# Nanobody mutations at the surface of a YbjN domain

The target is a YbjN domain-containing protein from Cytophagales, and the sequence used may represent a single domain of it. The site is largely helical, with adjoining strand and loop segments, and mixes hydrophobic and charged side chains.

Target sequence: MIATANPATNKHVQNYLRGLAEEVNGKYTDYSDDTIIVTIPLSDGRYQNVKGYIIPRGDGVMLEFMSKVCKMEDYPNISLAELLELNNGLCYSKILLKDGYVEVGSSTKYELCTYDQVRYMIFEVARVADELEHRFTGADVY

Starting nanobody (VHH): EVQLVESGGGVVQPGGSLRLSCVASRIINMLIIVAWYRQTPGNQRDWLATINLGGSTNYADSVKGRFTVSRDNAKNTVYLQMNSLRPEDTALYYCRDLIGGYWGQGTLVTVSS

Modelled complex:
């Protein structure tokens, strides 16, 4: 992908996401010019990292969020059918299999979304990924 | 762990209304997909309705048109509005967080004729 983002737009998005991290006493980390990490605190002292991507698309910007759950080969008892069924209930995100990993991802056009919409996307990604990770790694590892 | 607390149960006459609430104990554990169930003694829990984060809903045929599920995301709370109550609606009502599989403790609804 070679489409270029406006640097002012990227700063707008980054400020947006920094504000969200502050709202939940999380952390915002600049990973690169177009990639950030928002660390969301959850119950029992757990945290979930949500990686955000700022992707230029023609006349606008796509925001993509992703959080890794687990590597499939390490947890052979995972039911893919159950994951697909869970997807039916999700509003902003999807559970997917990518490069051998179970991930939770979400995307939106920056210009069409509200602060609350992005907030809900990040929280859905974070909560779903955390609960699935806990279910699979906690049950299988311990 | 997400702790869910149901409230709003009570005694009501047939044809009456009640509003149940389901709240998670911590706002950072935002309720994503919540379902309402009910249970009578000796029976399994029956699914009633589901609501997702965006407000999309689905209902069991037995309650469609009488029960409405809604949510207030700022309060991390899901509601079940029950109208036109009948004696057969008497049950323990539970909310369930479908992402983590967590149940609340239940709230009793009694519809007495």
């Amino acid at each position: 992908m070679i489409a270029t983002a406006n640097p002012a737009t990227n700063k707008h998005v980054q400020n947006y996401l920094r504000g969200l991290a502050e709202e939940v006493n999380g952390k915002y980390t600049d990973y690169s010019d177009d990639t950030i990490i928002v660390t969301i605190p959850l119950s029992d002292g757990r945290y979930q990292n949500v990686k955000g991507y700022i992707i230029p698309r023609g006349d606008g910007v796509m925001l993509e969020f992703m959080s890794k759950v687990c590597k499939m080969e390490d947890y052979p008892n995972i039911s893919l059918a159950e994951l697909l069924e869970l997807n039916n209930g999700l509003c902003y995100s999807k559970i997917l299999l990518k490069d051998g990993y179970v991930e939770v991802g979400s995307s939106t056009k920056y210009e069409l979304c509200t602060y609350d919409q992005v907030r809900y996307m990040i929280f859905e990604v974070a909560r779903v990924a955390d609960e699935l990770e806990h279910r699979f790694t906690g049950a299988d590892v311990y | 762990e997400v702790q869910l607390v149901e409230s709003g149960g009570g005694v009501v006459q047939p044809g009456g209304s009640l509003r149940l609430s389901c709240v998670a104990s911590r706002i950072i554990n935002m309720l994503i997909i919540v379902a309402w169930y009910r249970q009578t003694p000796g029976n399994q829990r029956d699914w009633l309705a589901t609501i997702n984060l965006g407000g999309s809903t689905n209902y069991a045929d037995s309650v469609k048109g009488r029960f409405t599920v809604s949510r207030d995301n700022a309060k991390n709370t899901v509601y079940l509005q029950m109208n036109s109550l009948r004696p057969e609606d008497t049950a323990l009502y539970y909310c369930r967080d479908l992402i983590g599989g967590y149940w609340g403790q239940g709230t009793l609804v009694t519809v007495s004729s």

All structures and outcomes are computed estimates of the interface and its quality, untested by experiment. Numbering runs sequentially along each chain and follows no antibody scheme. Every mutation is in the binder, and each variant is built from and compared with the baseline, the best design up to that point.

## Around the target helices

The first variant is Ile32→Gln/Gly100→Ile. Binder Ile32, in CDR1, rests against target Glu124 and Arg127, while Gly100, in CDR3, grazes target Arg127 and Glu131. The pair ranks far worse than the starting design and yields no reliable binding pose. Lost hydrophobic contact or crowding where glycine stood could be responsible, but the effects cannot be separated.

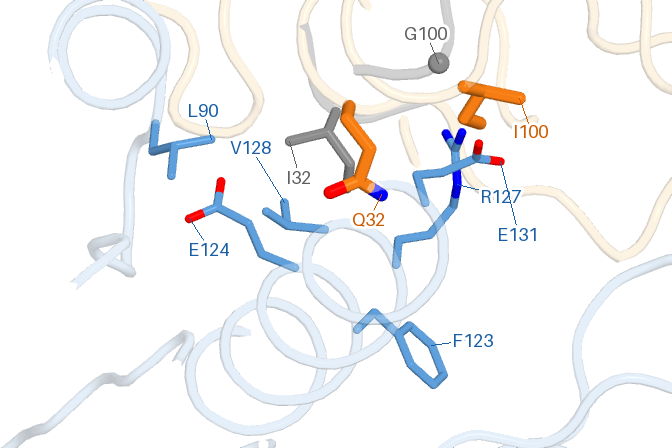
Ile32→Gln/Gly100→Ile is overlaid on the baseline pose, with old side chains in gray, new ones in orange and target residues, including Glu124, Arg127 and Glu131, in blue. In every panel, a dashed line is a polar contact in that particular model; a bond that most other predictions lack is treated as absent in the text.

Asn52→Ile changes a CDR2 residue that lightly contacts target Gly89, Leu90 and Cys91. It is predicted to weaken binding greatly. The nanobody can no longer be placed with confidence, perhaps because a branched, nonpolar side chain disturbs the loop; the faint original contacts offer little explanation.

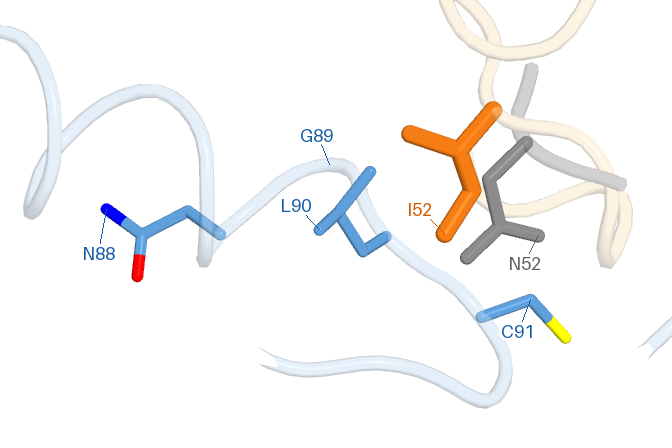
Asn52→Ile is shown beside target Gly89, Leu90 and Cys91.

In CDR3, Tyr102→Lys replaces a tyrosine that lies against target Glu131 and hydrogen-bonds to it. The mutation is predicted to be neutral and is not kept. Despite its complementary charge, lysine finds no stable partner, which suggests that the tyrosine's contacts contribute little.

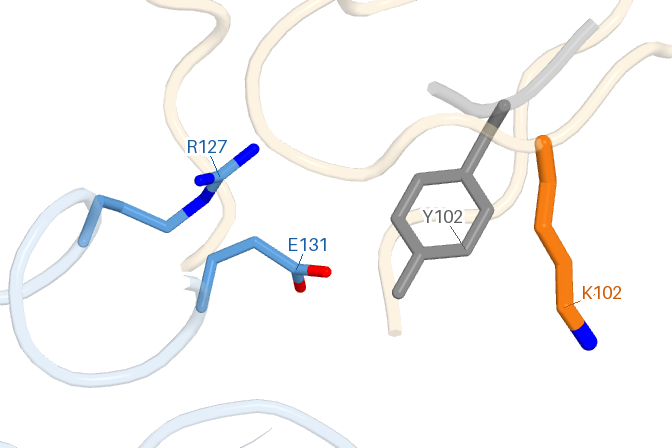
Tyr102→Lys appears with target Arg127 and Glu131.

Gly54→Phe adds a ring in CDR2, where the glycine just brushes target Cys91. This variant comes out far behind in the prediction. No dependable pose emerges, and the loop may lack room for phenylalanine or need a backbone conformation that glycine adopts more easily.

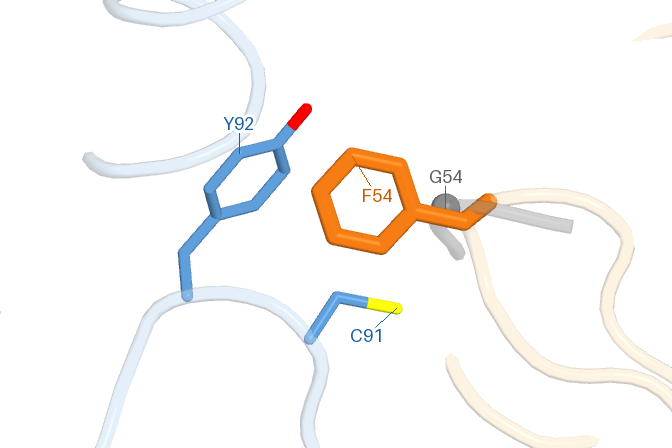
Gly54→Phe is drawn next to target Cys91 and Tyr92.

## The strand edge and the helical face

Ile28→Leu moves the branch point of a CDR1 side chain that sits on target Leu42. The variant ranks about level with the baseline, which stays unchanged. Leucine contacts target Val24 and Pro41 instead, and binder Ile99 loses touch with target Leu86. One set of hydrophobic contacts appears to substitute for another.

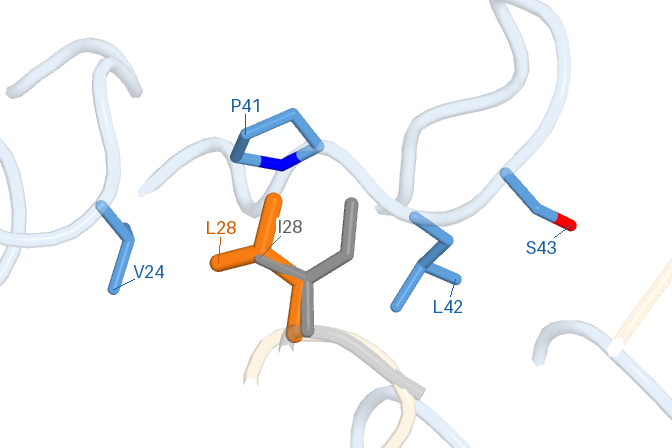
Ile28→Leu is shown among target Val24, Pro41, Leu42 and Ser43.

Ile99→Glu alters a CDR3 residue that nestles against target Leu86, Val128 and Glu131, with its backbone hydrogen-bonded to target Arg135. The change is predicted to be strongly deleterious, leaving no credible pose. A carboxylate would probably be costly to bury among these nonpolar groups and would be repelled by Glu131.

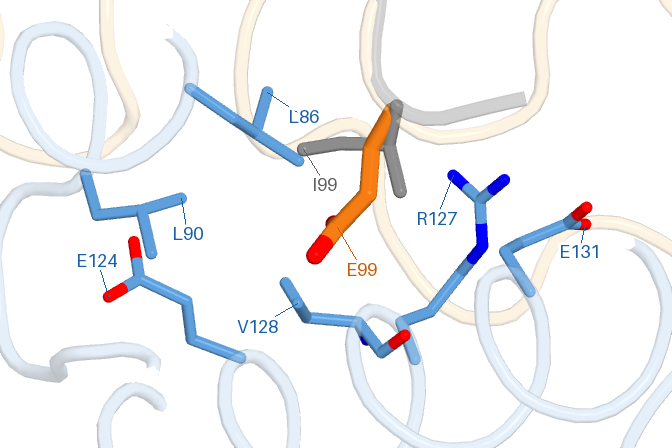
Ile99→Glu is overlaid on the baseline pose near target Leu86, Val128 and Glu131.

Leu31→Asp/Ile32→Glu places adjacent acids in CDR1, where Leu31 skims target Arg127 and Ile32 lies on target Glu124 and Arg127. The variant ranks far worse, and its binding mode is unresolved. Any attraction to Arg127 is plausibly outweighed by lost hydrophobic packing or repulsion from Glu124, although neither mutation can be blamed individually.

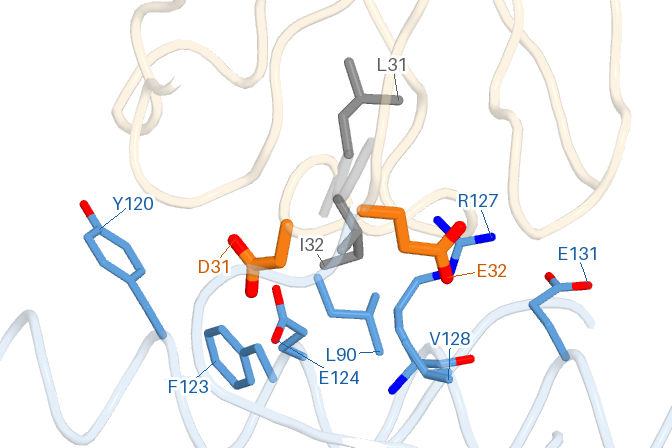
Leu31→Asp/Ile32→Glu is laid onto the baseline pose beside target Phe123, Glu124 and Arg127.

Ile32→Asn changes only the residue lying on target Glu124 and Arg127. It is predicted to be very harmful, again without a reliable pose. Isoleucine probably covers the carbon-rich stems of these charged side chains, which a small amide does poorly. That reading also fits the earlier variants carrying glutamine or glutamate here.

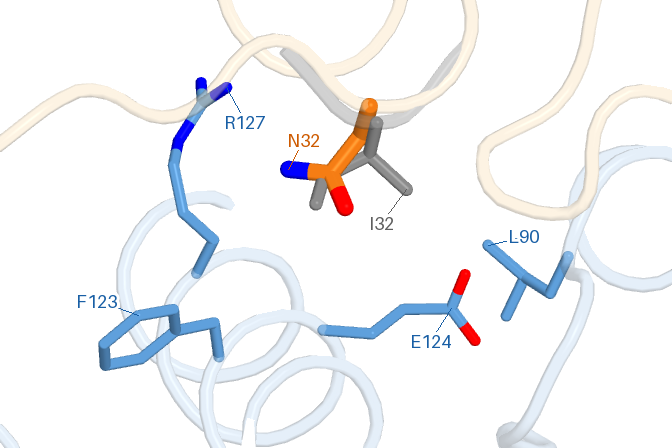
Ile32→Asn is superposed on the baseline pose with target Leu90, Phe123, Glu124 and Arg127.

## CDR1 and its target neighbors

Asn29→Ile replaces a residue that leans on target Ser43 and hydrogen-bonds to its backbone. The prediction puts this variant far behind, with no settled placement on the target. Isoleucine's side chain cannot form hydrogen bonds, so a polar attachment to the strand is probably lost.

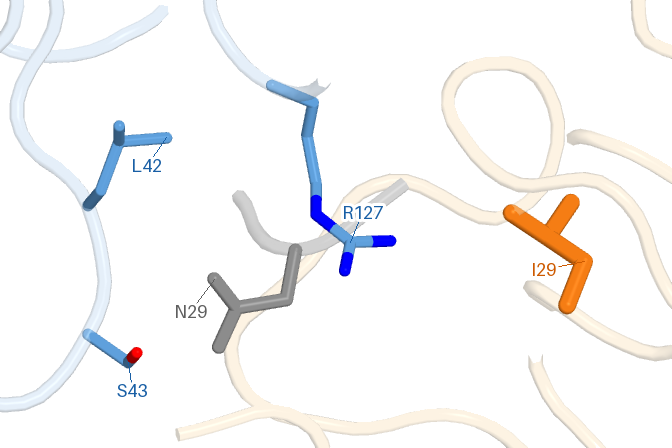
Asn29→Ile is overlaid on the baseline pose near target Leu42, Ser43 and Arg127.

Asn29→Asp/Ile33→Phe changes the same partner of target Ser43 together with an isoleucine that touches target Gly89. The pair ranks better and becomes the baseline. Binder Asp29 hydrogen-bonds to Ser43 and Phe33 lies on Gly89, while binder Ile99 loses its contact with target Leu86. Aspartate preserves a short polar side chain, and a flat ring may cover the glycine more fully, but the gain cannot be assigned to either alone.

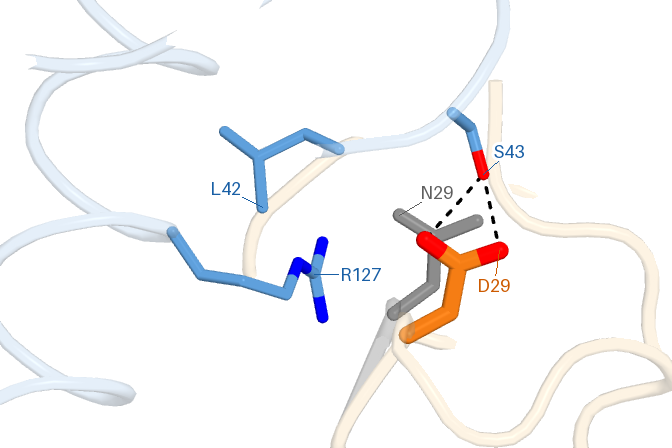
Asn29→Asp is shown with target Leu42, Ser43 and Arg127.

On this baseline, Ile28→Thr puts a smaller, hydroxyl-bearing residue in place of the isoleucine on target Leu42. It is predicted to strengthen binding and is carried forward. Threonine fits against target Val24, Ile40 and Phe123 and hydrogen-bonds to the backbone of target Pro41; binder Ile99 also gains contact with target Arg127. The likely advantage is that threonine combines nonpolar packing with a side-chain hydrogen bond, which neither isoleucine nor leucine can supply.

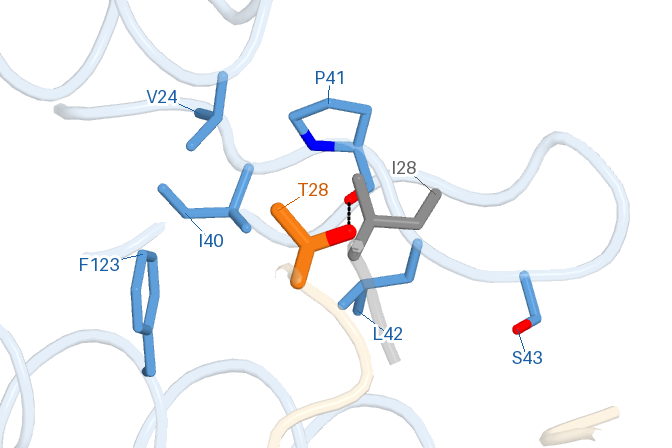
Ile28→Thr appears among target Val24, Ile40, Pro41 and Phe123.

Arg26→Ile removes an arginine that hydrogen-bonds to the backbone of target Leu42. The variant comes out ahead in the prediction, and the mutation joins the baseline. Isoleucine gives up that bond and rests on target Ser43. A compact side chain may cost less to immobilize and desolvate than a long, charged one, though the contacts alone do not settle the reason.

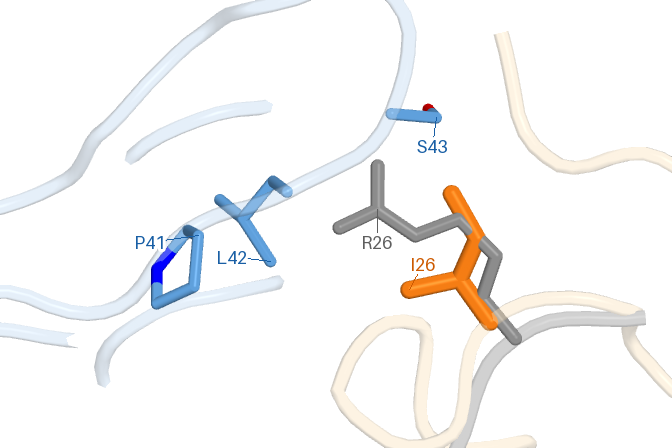
Arg26→Ile is drawn alongside target Pro41, Leu42 and Ser43.

Phe33→Asn exchanges the ring lying on target Gly89 for a small amide. It ranks worse, so phenylalanine stays. Asparagine still touches Gly89, and binder Ile32 and Leu53 gain contacts with target Leu90 and Cys91, respectively. These additions apparently do not make up for the ring's broad nonpolar surface.

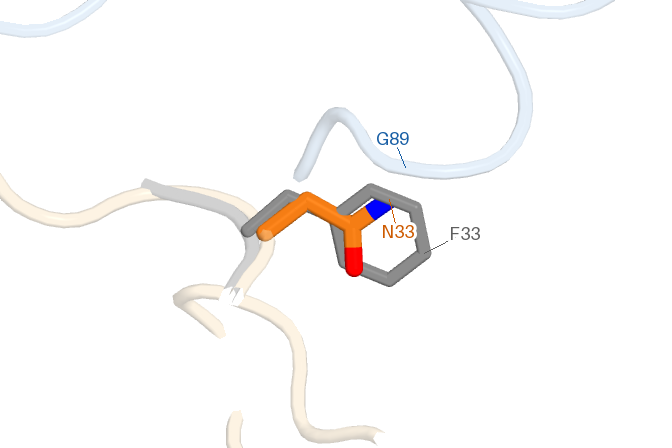
Phe33→Asn is shown against target Gly89.

## The helices and the adjoining loop

Leu53→Phe/Ile99→Phe enlarges residues in CDR2 and CDR3. Binder Leu53 contacts target Tyr92 and Glu124, while Ile99 now meets target Arg127, Val128 and Glu131 and bonds through its backbone to Arg135. The combination is predicted to be harmful and is set aside. Phe53 touches target Cys91, Tyr92 and Tyr120, and Phe99 trades target Arg127 for Leu86 and Leu90. Binder Met30, Ile32 and Asn73 gain interactions, but Val2 and Ile32 lose theirs with target Arg127, suggesting that the added bulk shifts the fit.

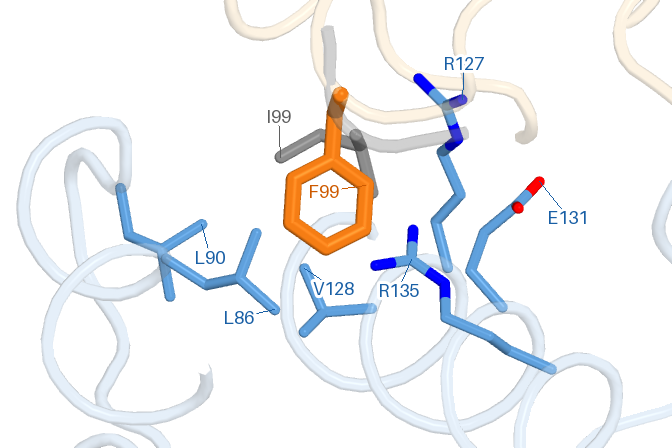
Ile99→Phe is shown with target Leu86, Leu90, Arg127, Val128 and Glu131.

Ile99→Thr shortens the side chain held against target Arg127, Val128 and Glu131 and adds a hydroxyl. Binding is predicted to weaken sharply, and no trustworthy pose remains. As with glutamate, a polar group seems poorly suited to the patch around Val128.

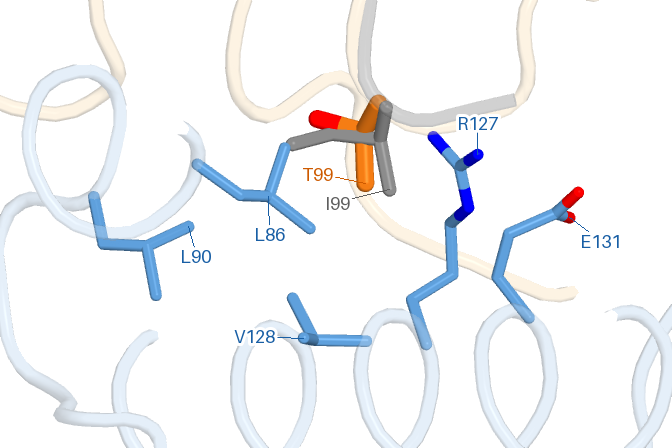
Ile99→Thr is laid onto the baseline pose near target Arg127, Val128 and Glu131.

Phe33→Asn/Ile99→Phe changes both the ring on target Gly89 and the isoleucine beside target Val128. This variant falls behind the baseline in the prediction. Asn33 hydrogen-bonds to the Gly89 backbone, and Phe99 newly reaches target Leu86, Leu90 and Leu132. Binder Ile32 and Leu53 pick up target Leu90 and Cys91, but binder positions 2, 32 and 99 all lose contact with target Arg127. The new interactions may be worth less than those they displace.

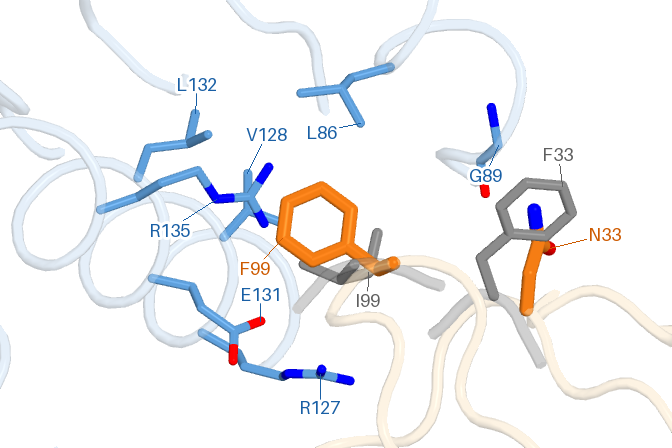
Phe33→Asn/Ile99→Phe appears with target Leu86, Gly89, Val128 and Leu132.

Leu53→Phe alone replaces the leucine resting on target Tyr92 and Glu124. It ranks far worse. The ring keeps Tyr92 and adds target Cys91 and Tyr120 but leaves Glu124, while binder Ile32 gains target Leu90. Leucine probably matches this space better. The contacts do not explain why the loss is larger here than in combination with Ile99→Phe.

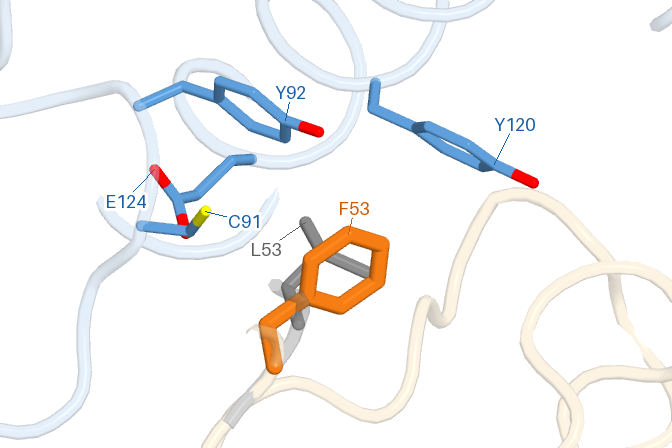
Leu53→Phe is drawn among target Cys91, Tyr92, Tyr120 and Glu124.

Ile99→Phe alone enlarges the residue against target Arg127, Val128 and Glu131. The mutation is predicted to be deleterious and is not retained. Phenylalanine keeps the backbone hydrogen bond to target Arg135 and adds target Leu86, Leu90 and Leu132, but loses Arg127. The penalty is smaller than with glutamate or threonine, suggesting that hydrophobicity matters most here and that isoleucine has the more suitable shape.

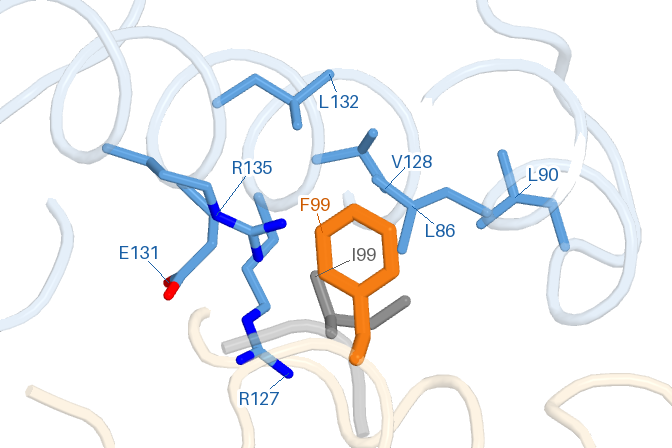
Ile99→Phe is shown beside target Leu86, Leu90, Arg127, Val128 and Leu132.

## The complete interface

The best design overall carries Arg26→Ile/Ile28→Thr/Asn29→Asp/Ile33→Phe, all in CDR1. It ranks far better than the starting nanobody, and its interface is predicted with moderate confidence.

Final sequence: EVQLVESGGGVVQPGGSLRLSCVASIITDMLIFVAWYRQTPGNQRDWLATINLGGSTNYADSVKGRFTVSRDNAKNTVYLQMNSLRPEDTALYYCRDLIGGYWGQGTLVTVSS

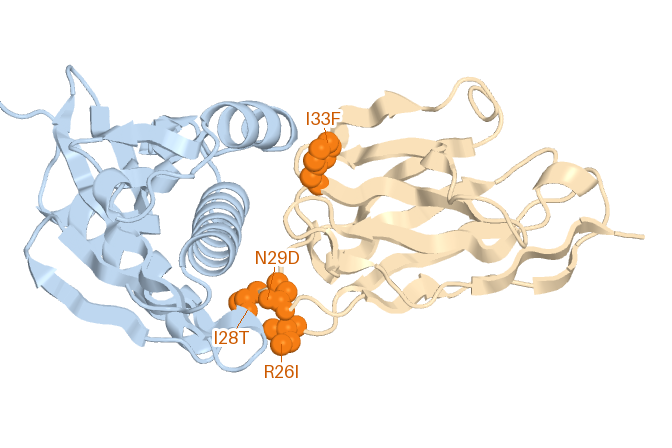
The final complex shows the target in pale blue and the binder in pale orange, with side chains that differ from the start as orange spheres.

Along the target strand, the predictions favor compact binder side chains with well-placed hydrogen bonds. Thr28 bonds to the backbone of target Pro41 amid hydrophobic neighbors, Asp29 bonds to target Ser43, and Ile26 rests on that same serine. Position 29 appears to need a short polar residue.

Across the helices and loop, the predictions favor hydrophobic binder residues even where the target is charged: Ile32 on target Glu124 and Arg127, Ile99 around target Val128, Leu53 on target Tyr92, and Phe33 over target Gly89. Binder Met30 against target Tyr120 and Phe123, and the salt bridge from binder Asp97 to target Arg127, are present in both the starting and final models, but no mutation tests them. Binder Tyr102 appears more tolerant of change.

The changes to avoid, according to the predictions, are polar or acidic residues at binder positions 32 and 99, asparagine at 33, isoleucine at 29 or 52, and phenylalanine at 53, 54 or 99. A side chain that matches the local shape and polarity is favored over a larger one that simply touches more of the target.